# Designing a minibinder against a bacterial DUF5856 family protein

The target is a DUF5856 family protein from bacteria.

Target sequence: MIEELISKVFCTRNCAHLAHWKSDSYAEHTALGEFYDSVIDILDSFVEVYQGNYTKIKTVKLLSDCGDILEHLKSDVVWIHKNYEDLCHSVTPLKNILDELLGCYLRTVYKLRFLK

Starting binder sequence: MSDDEDEEELQAESDEAAEKLRSLLIDIVLGDDDSPEAMEEAQDVIDELTAYASETGDDGYQEFVEVFQEIKRGRQ

Nothing here comes from an experiment: all structures and effects on binding are computed predictions.

1. Leu30Glu puts a charge in the binder's first helix, where leucine rests against the target's Lys74 and Val77. Where does this variant stand relative to the template, meaning the best design so far, here the starting binder? Its predicted binding is about level. Glutamate keeps both contacts, and binder Glu19 settles against target His81. The position seems not to require a hydrophobic side chain, but with no gain, the template keeps leucine.

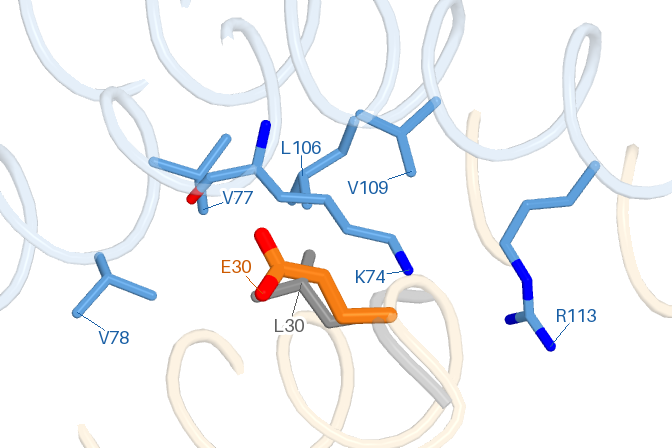
Leu30Glu is shown with the old side chain in gray, the new one in orange, and target residues including Lys74 and Val77 in blue. The close-ups each come from a single predicted structure, whose polar contacts are dashed; only those that persist from model to model count as bonds in the text.

2. Phe64Tyr adds a hydroxyl to a ring in the binder's third helix that lies against target Asp99, Leu102 and Leu106. Does it reduce affinity? No, predicted affinity increases, and this variant becomes the template. Tyrosine preserves the packing and adds a hydrogen bond to Asp99. That bond probably explains the gain, which comes even though binder Arg22 loses its polar links to target Tyr84 and Asp99, and binder Glu63 its salt bridge to target Arg107.

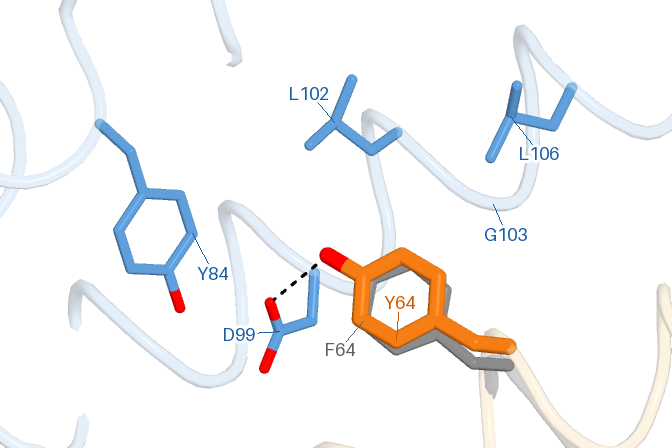
Phe64Tyr is shown among target residues including Asp99, Leu102 and Leu106.

3. Tyr61Ser removes a ring from the binder's third helix that only grazes target Asp99. Is the variant likely to gain or lose affinity? It is predicted to lose, so Tyr61 stays. Serine makes no lasting target contact, and among other shifts, binder Val67 comes away from target Leu106. The tyrosine may support the binder's own structure, since its slight target contact hardly explains the loss.

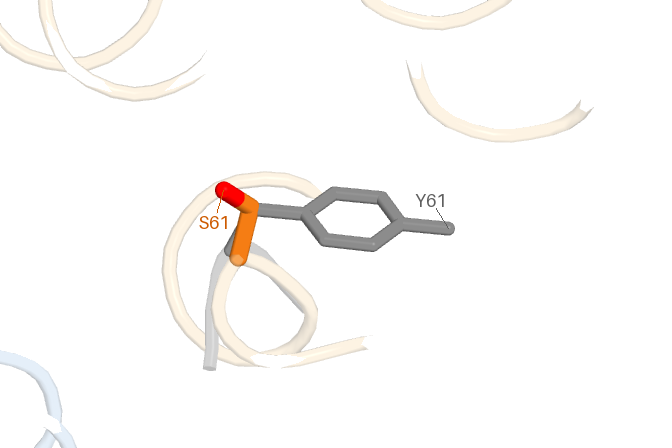
Tyr61Ser is shown with no target residue near enough to draw.

4. Binder Glu70, in the third helix, brushes the target's Arg107, Tyr110 and Lys111. Suppose Glu70Ser is introduced: what happens to binding? Little change is predicted, and the template stands. Serine retains only a light touch on Tyr110, suggesting that the glutamate's glancing contacts contribute little.

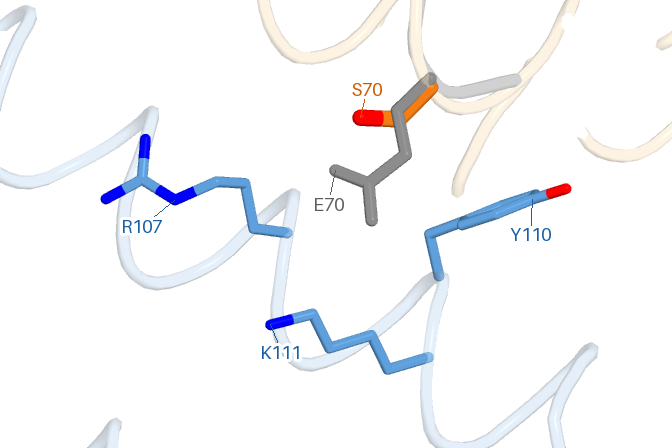
Glu70Ser is shown beside target Arg107, Tyr110 and Lys111.

5. Leu30Met changes a binder leucine that, in the present template, leans on target Lys74. Would ordering this variant give a better binder? No, an equivalent one is expected, and leucine stays. Methionine reaches both Lys74 and Val77 of the target, while its backbone hydrogen-bonds to target Arg113. As with glutamate, a side chain of similar reach seems sufficient, and added contacts bring no clear reward.

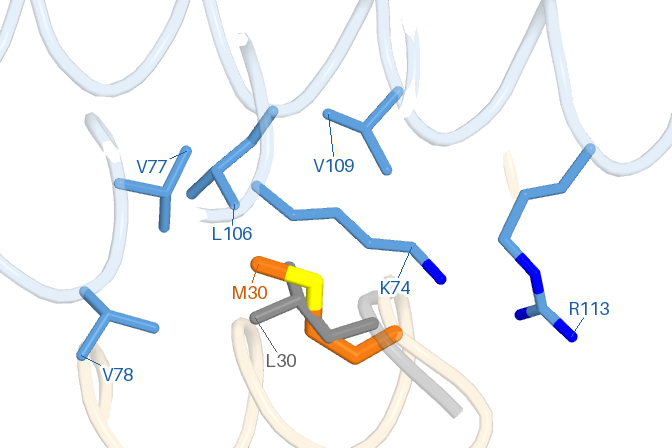
Leu30Met is shown with target residues including Lys74, Val77 and Arg113.

6. Glu66Lys reverses a charge in the binder's third helix, where glutamate only skims target Arg107. Can this replacement be regarded as beneficial? No, it is predicted to be inconsequential and is not kept. Lysine finds no stable target contact, and binder Glu63 no longer sits close to the like-charged target Glu100. The flexible lysine can probably stay in solvent, clear of the arginine.

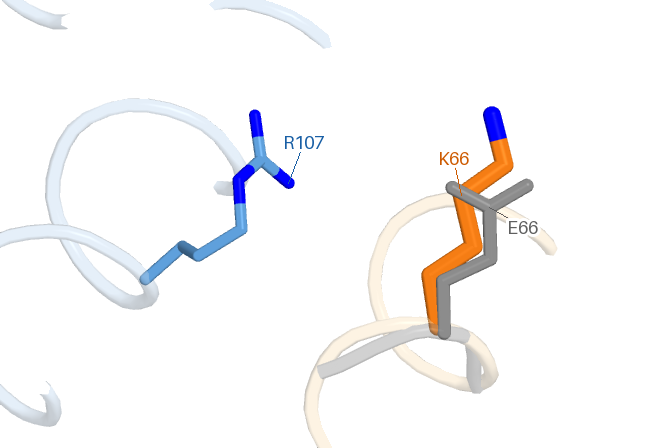
Glu66Lys is shown near target Arg107.

7. Arg22Met removes a positive charge from the binder's first helix, where arginine lies against target Tyr84. How does this variant compare with the template? It falls behind in predicted binding and is set aside. Methionine touches the target's His81, Tyr84 and Leu102, and new polar contacts appear elsewhere, although binder Val67 leaves target Leu106. The contacts do not readily explain the loss. Arginine's charge may suit the nearby target Asp99 even without a steady salt bridge.

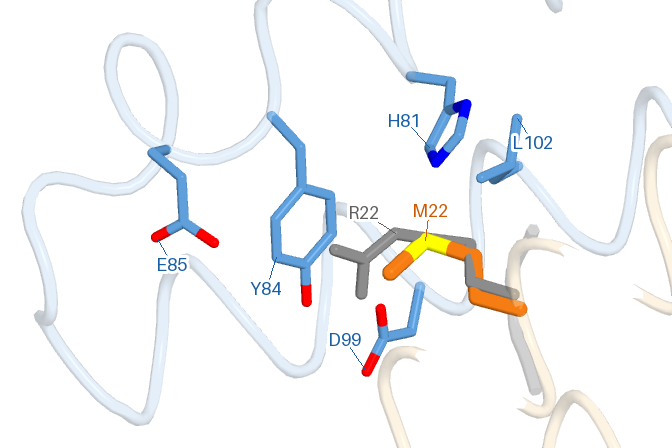
Arg22Met is shown with target residues including His81, Tyr84, Asp99 and Leu102.

8. Val29Tyr enlarges a residue in the binder's first helix that nestles among target Leu106, Val109 and Tyr110, with a backbone hydrogen bond to target Arg113. Does it reduce affinity? Yes, predicted affinity drops sharply, so valine stays. Tyrosine keeps the backbone bond but loses Val109, and binder Ile26 parts from target Leu106. The ring is probably too large for this hydrophobic niche and disturbs the neighboring packing.

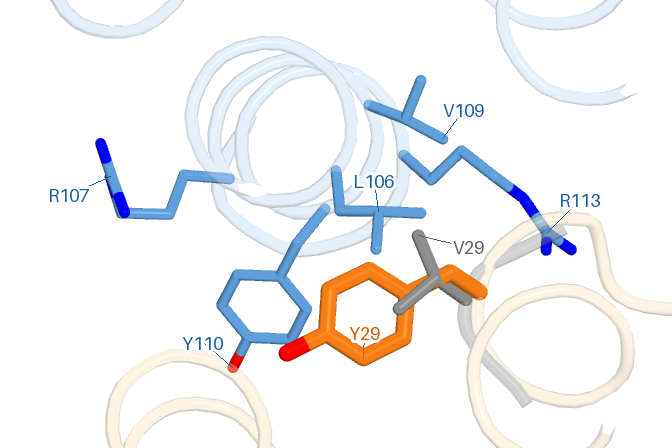
Val29Tyr is shown with target residues including Leu106, Val109, Tyr110 and Arg113.

9. Tyr64Ser keeps a hydroxyl but removes the binder ring that covers target Asp99, Leu102 and Leu106. Should affinity rise or fall? It is predicted to fall, and the template keeps tyrosine. Serine holds no steady target contact, so both the packing and the hydrogen bond to Asp99 disappear. Taken with phenylalanine, this suggests that the ring both fills the space and carries the hydroxyl within reach of its partner.

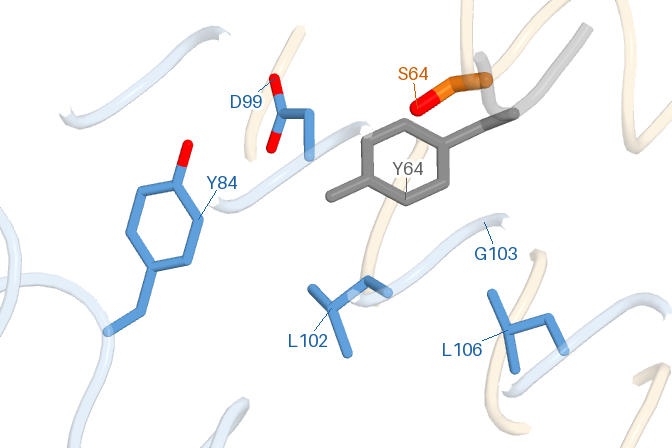
Tyr64Ser is shown among target residues including Asp99, Leu102 and Leu106.

10. Binder Glu63, in the third helix, presses against target Asp99 and Glu100, with its negative charge close to that of Glu100. What would happen to binding with Glu63His? It is predicted to improve, and this variant becomes the template, with Tyr64 retained. Histidine contacts the same acidic pair, and binder Arg22 regains its salt bridge to Asp99. A largely neutral side chain probably helps by preserving the packing without the repulsion.

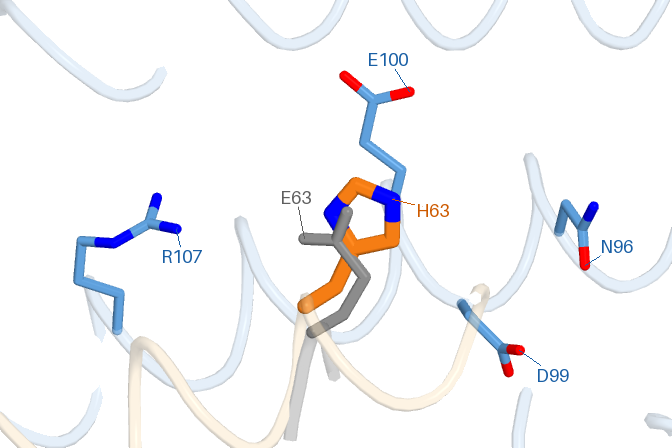
Glu63His is shown with target Asn96, Asp99, Glu100 and Arg107.

11. Ile71Thr puts a smaller, more polar residue in the binder's third helix, where isoleucine meets target Tyr110. Would this be a better binder to order? No, it is predicted to be worse, so isoleucine stays. Threonine still touches Tyr110, while the bridge between binder Arg22 and target Asp99 is lost. The likely cost is that threonine offers the aromatic ring less hydrophobic surface.

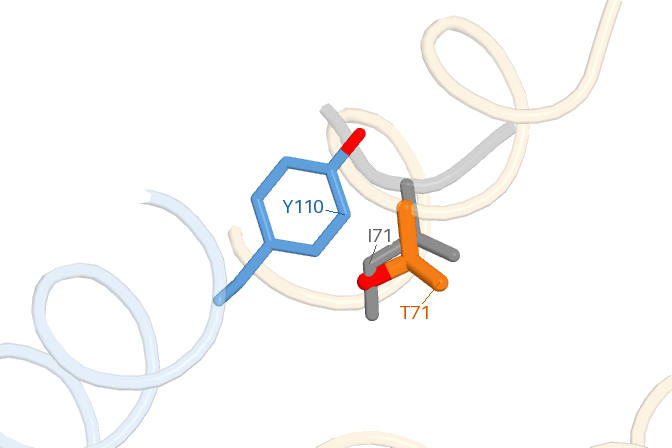
Ile71Thr is shown beside target Tyr110.

12. Ile46Asp places a charge in the binder's second helix, at a position with no regular target contact. Is it beneficial for engaging the target? No, it is predicted to be highly detrimental and is discarded. Aspartate also stays off the target, yet binder Leu25, Leu30 and Tyr64 lose contacts with target Leu106, Arg113 and Leu102, respectively. Isoleucine probably belongs to the binder's core, where a buried charge would unsettle the helices that form the interface.

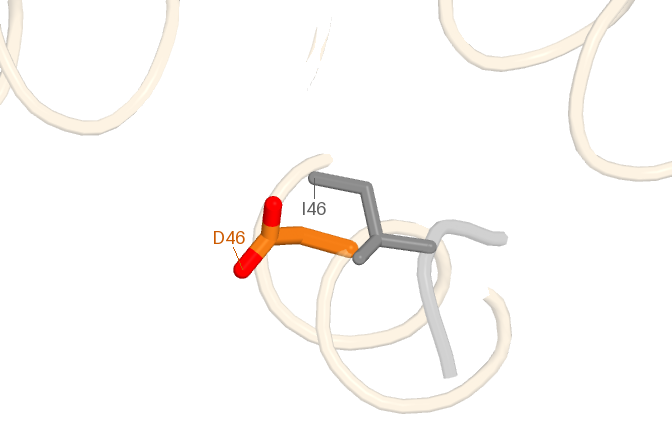
Ile46Asp is shown with no target residue close enough to appear.

13. Val29Gln puts a longer, polar side chain where the binder's valine fits against target Leu106, Val109 and Tyr110. Where does this variant stand against the template? It is far behind in predicted binding, and valine again stays. The variant cannot be placed reliably on the target, so its contacts are unknown. Together with the tyrosine result, this suggests a need for a compact, nonpolar side chain.

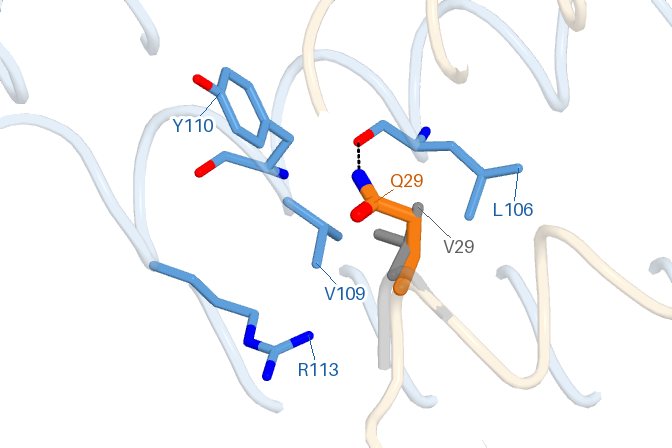
Val29Gln is shown with target Leu106, Val109, Tyr110 and Arg113.

14. Glu19Leu replaces a glutamate in the binder's first helix that has only a faint contact with target His81. Does it lower affinity? No, predicted affinity holds steady, and the template is unchanged. Leucine's contact is just as faint. Binder Arg22 and Ser23 gain hydrogen bonds to His81, while Arg22 loses its bridge to target Asp99, changes that may offset each other.

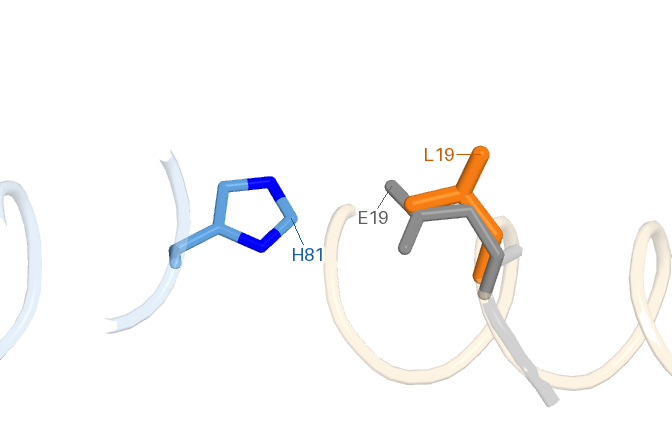
Glu19Leu is shown near target His81.

15. Gly31Asp adds a side chain in a binder loop, where glycine lightly touches target Arg113. Is a gain or a loss of affinity more likely? A loss is predicted, so glycine remains. Despite its opposite charge, aspartate only grazes Arg113 and forms no salt bridge. The contacts leave the result unexplained, but the loop may need a backbone shape that glycine adopts more easily.

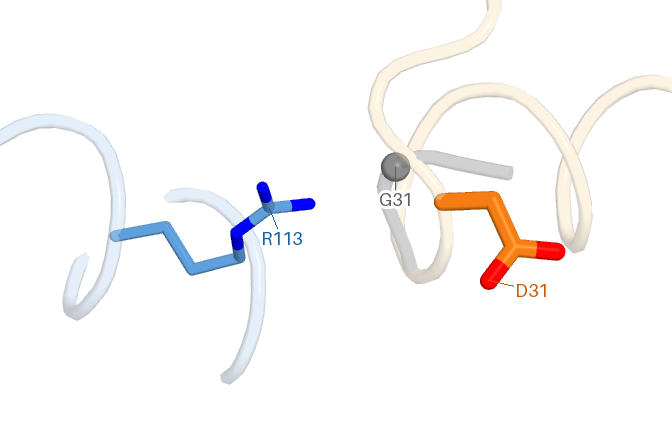
Gly31Asp is shown near target Arg113.

16. In the present template, binder Glu70 lies along target Arg107 and forms a salt bridge with it. Suppose Glu70Leu is made: how does binding respond? Hardly any change is expected, and glutamate stays. Leucine rests on target Tyr110 and Lys111 instead, and binder Arg22 loses its bridge to target Asp99. Since serine is also tolerated in an earlier template, this position seems to demand no particular chemistry.

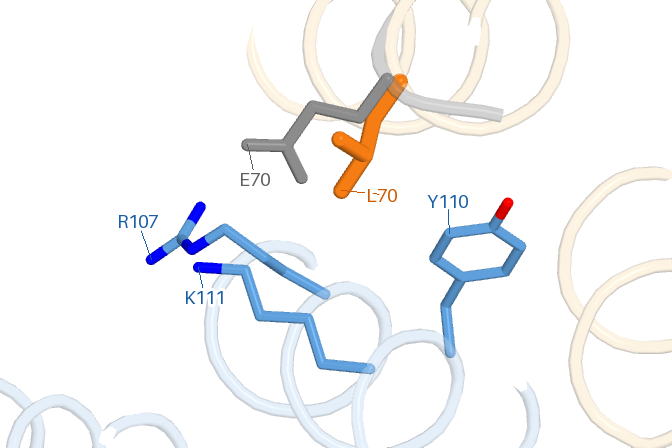
Glu70Leu is shown beside target Arg107, Tyr110 and Lys111.

17. Val67Met lengthens a side chain in the binder's third helix that sits against target Gly103, Leu106 and Arg107. Would ordering it give a better binder? No, a much worse one is predicted, and valine is retained. Methionine keeps Gly103 and Leu106 but loses Arg107, and binder Leu25 separates from Leu106. The target's glycine probably allows a close approach that leaves too little room for methionine.

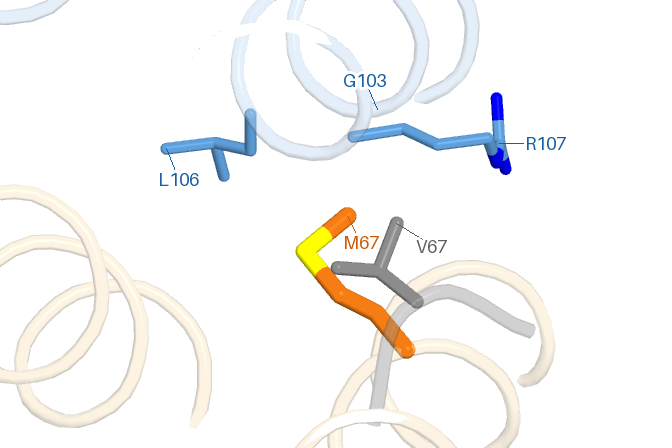
Val67Met is shown with target Gly103, Leu106 and Arg107.

The best design overall is Phe64Tyr + Glu63His, predicted to bind far better than the starting binder, with a confidently modelled interface.

Final binder sequence: MSDDEDEEELQAESDEAAEKLRSLLIDIVLGDDDSPEAMEEAQDVIDELTAYASETGDDGYQHYVEVFQEIKRGRQ

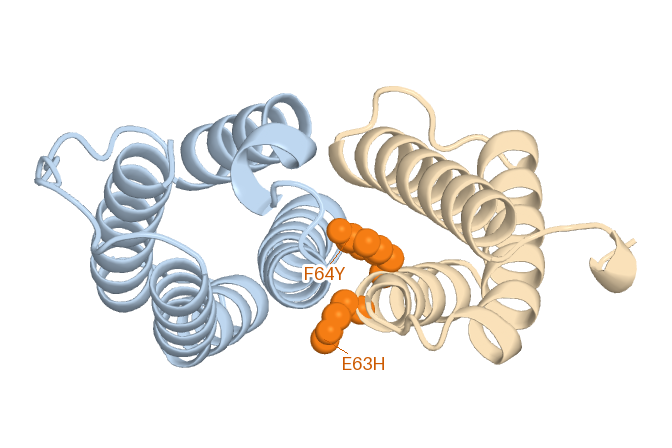
The final complex is shown with the target in pale blue, the binder in pale orange, and the side chains from Phe64Tyr + Glu63His as orange spheres.

The predictions favor a binder whose first and third helices fit closely around the target's Leu106. Binder positions 29 and 67 do best with compact, hydrophobic valines, and position 71 prefers isoleucine to threonine against target Tyr110. Binder Leu25 and Ile26 share in this packing, though neither is tested by replacement.

Near the target's acidic Asp99 and Glu100, the predictions favor binder Tyr64 for its ring and hydrogen bond, histidine over glutamate at position 63, and arginine over methionine at position 22. Binder positions 19, 30, 66 and 70 accept the replacements tried, without predicted benefit.

The predictions argue against longer or bulkier side chains at the two valines, a negative charge at position 63, and loss of the ring at position 64. They also favor keeping binder Gly31, Ile46 and Tyr61, which touch the target little or not at all but may hold the binding surface in shape.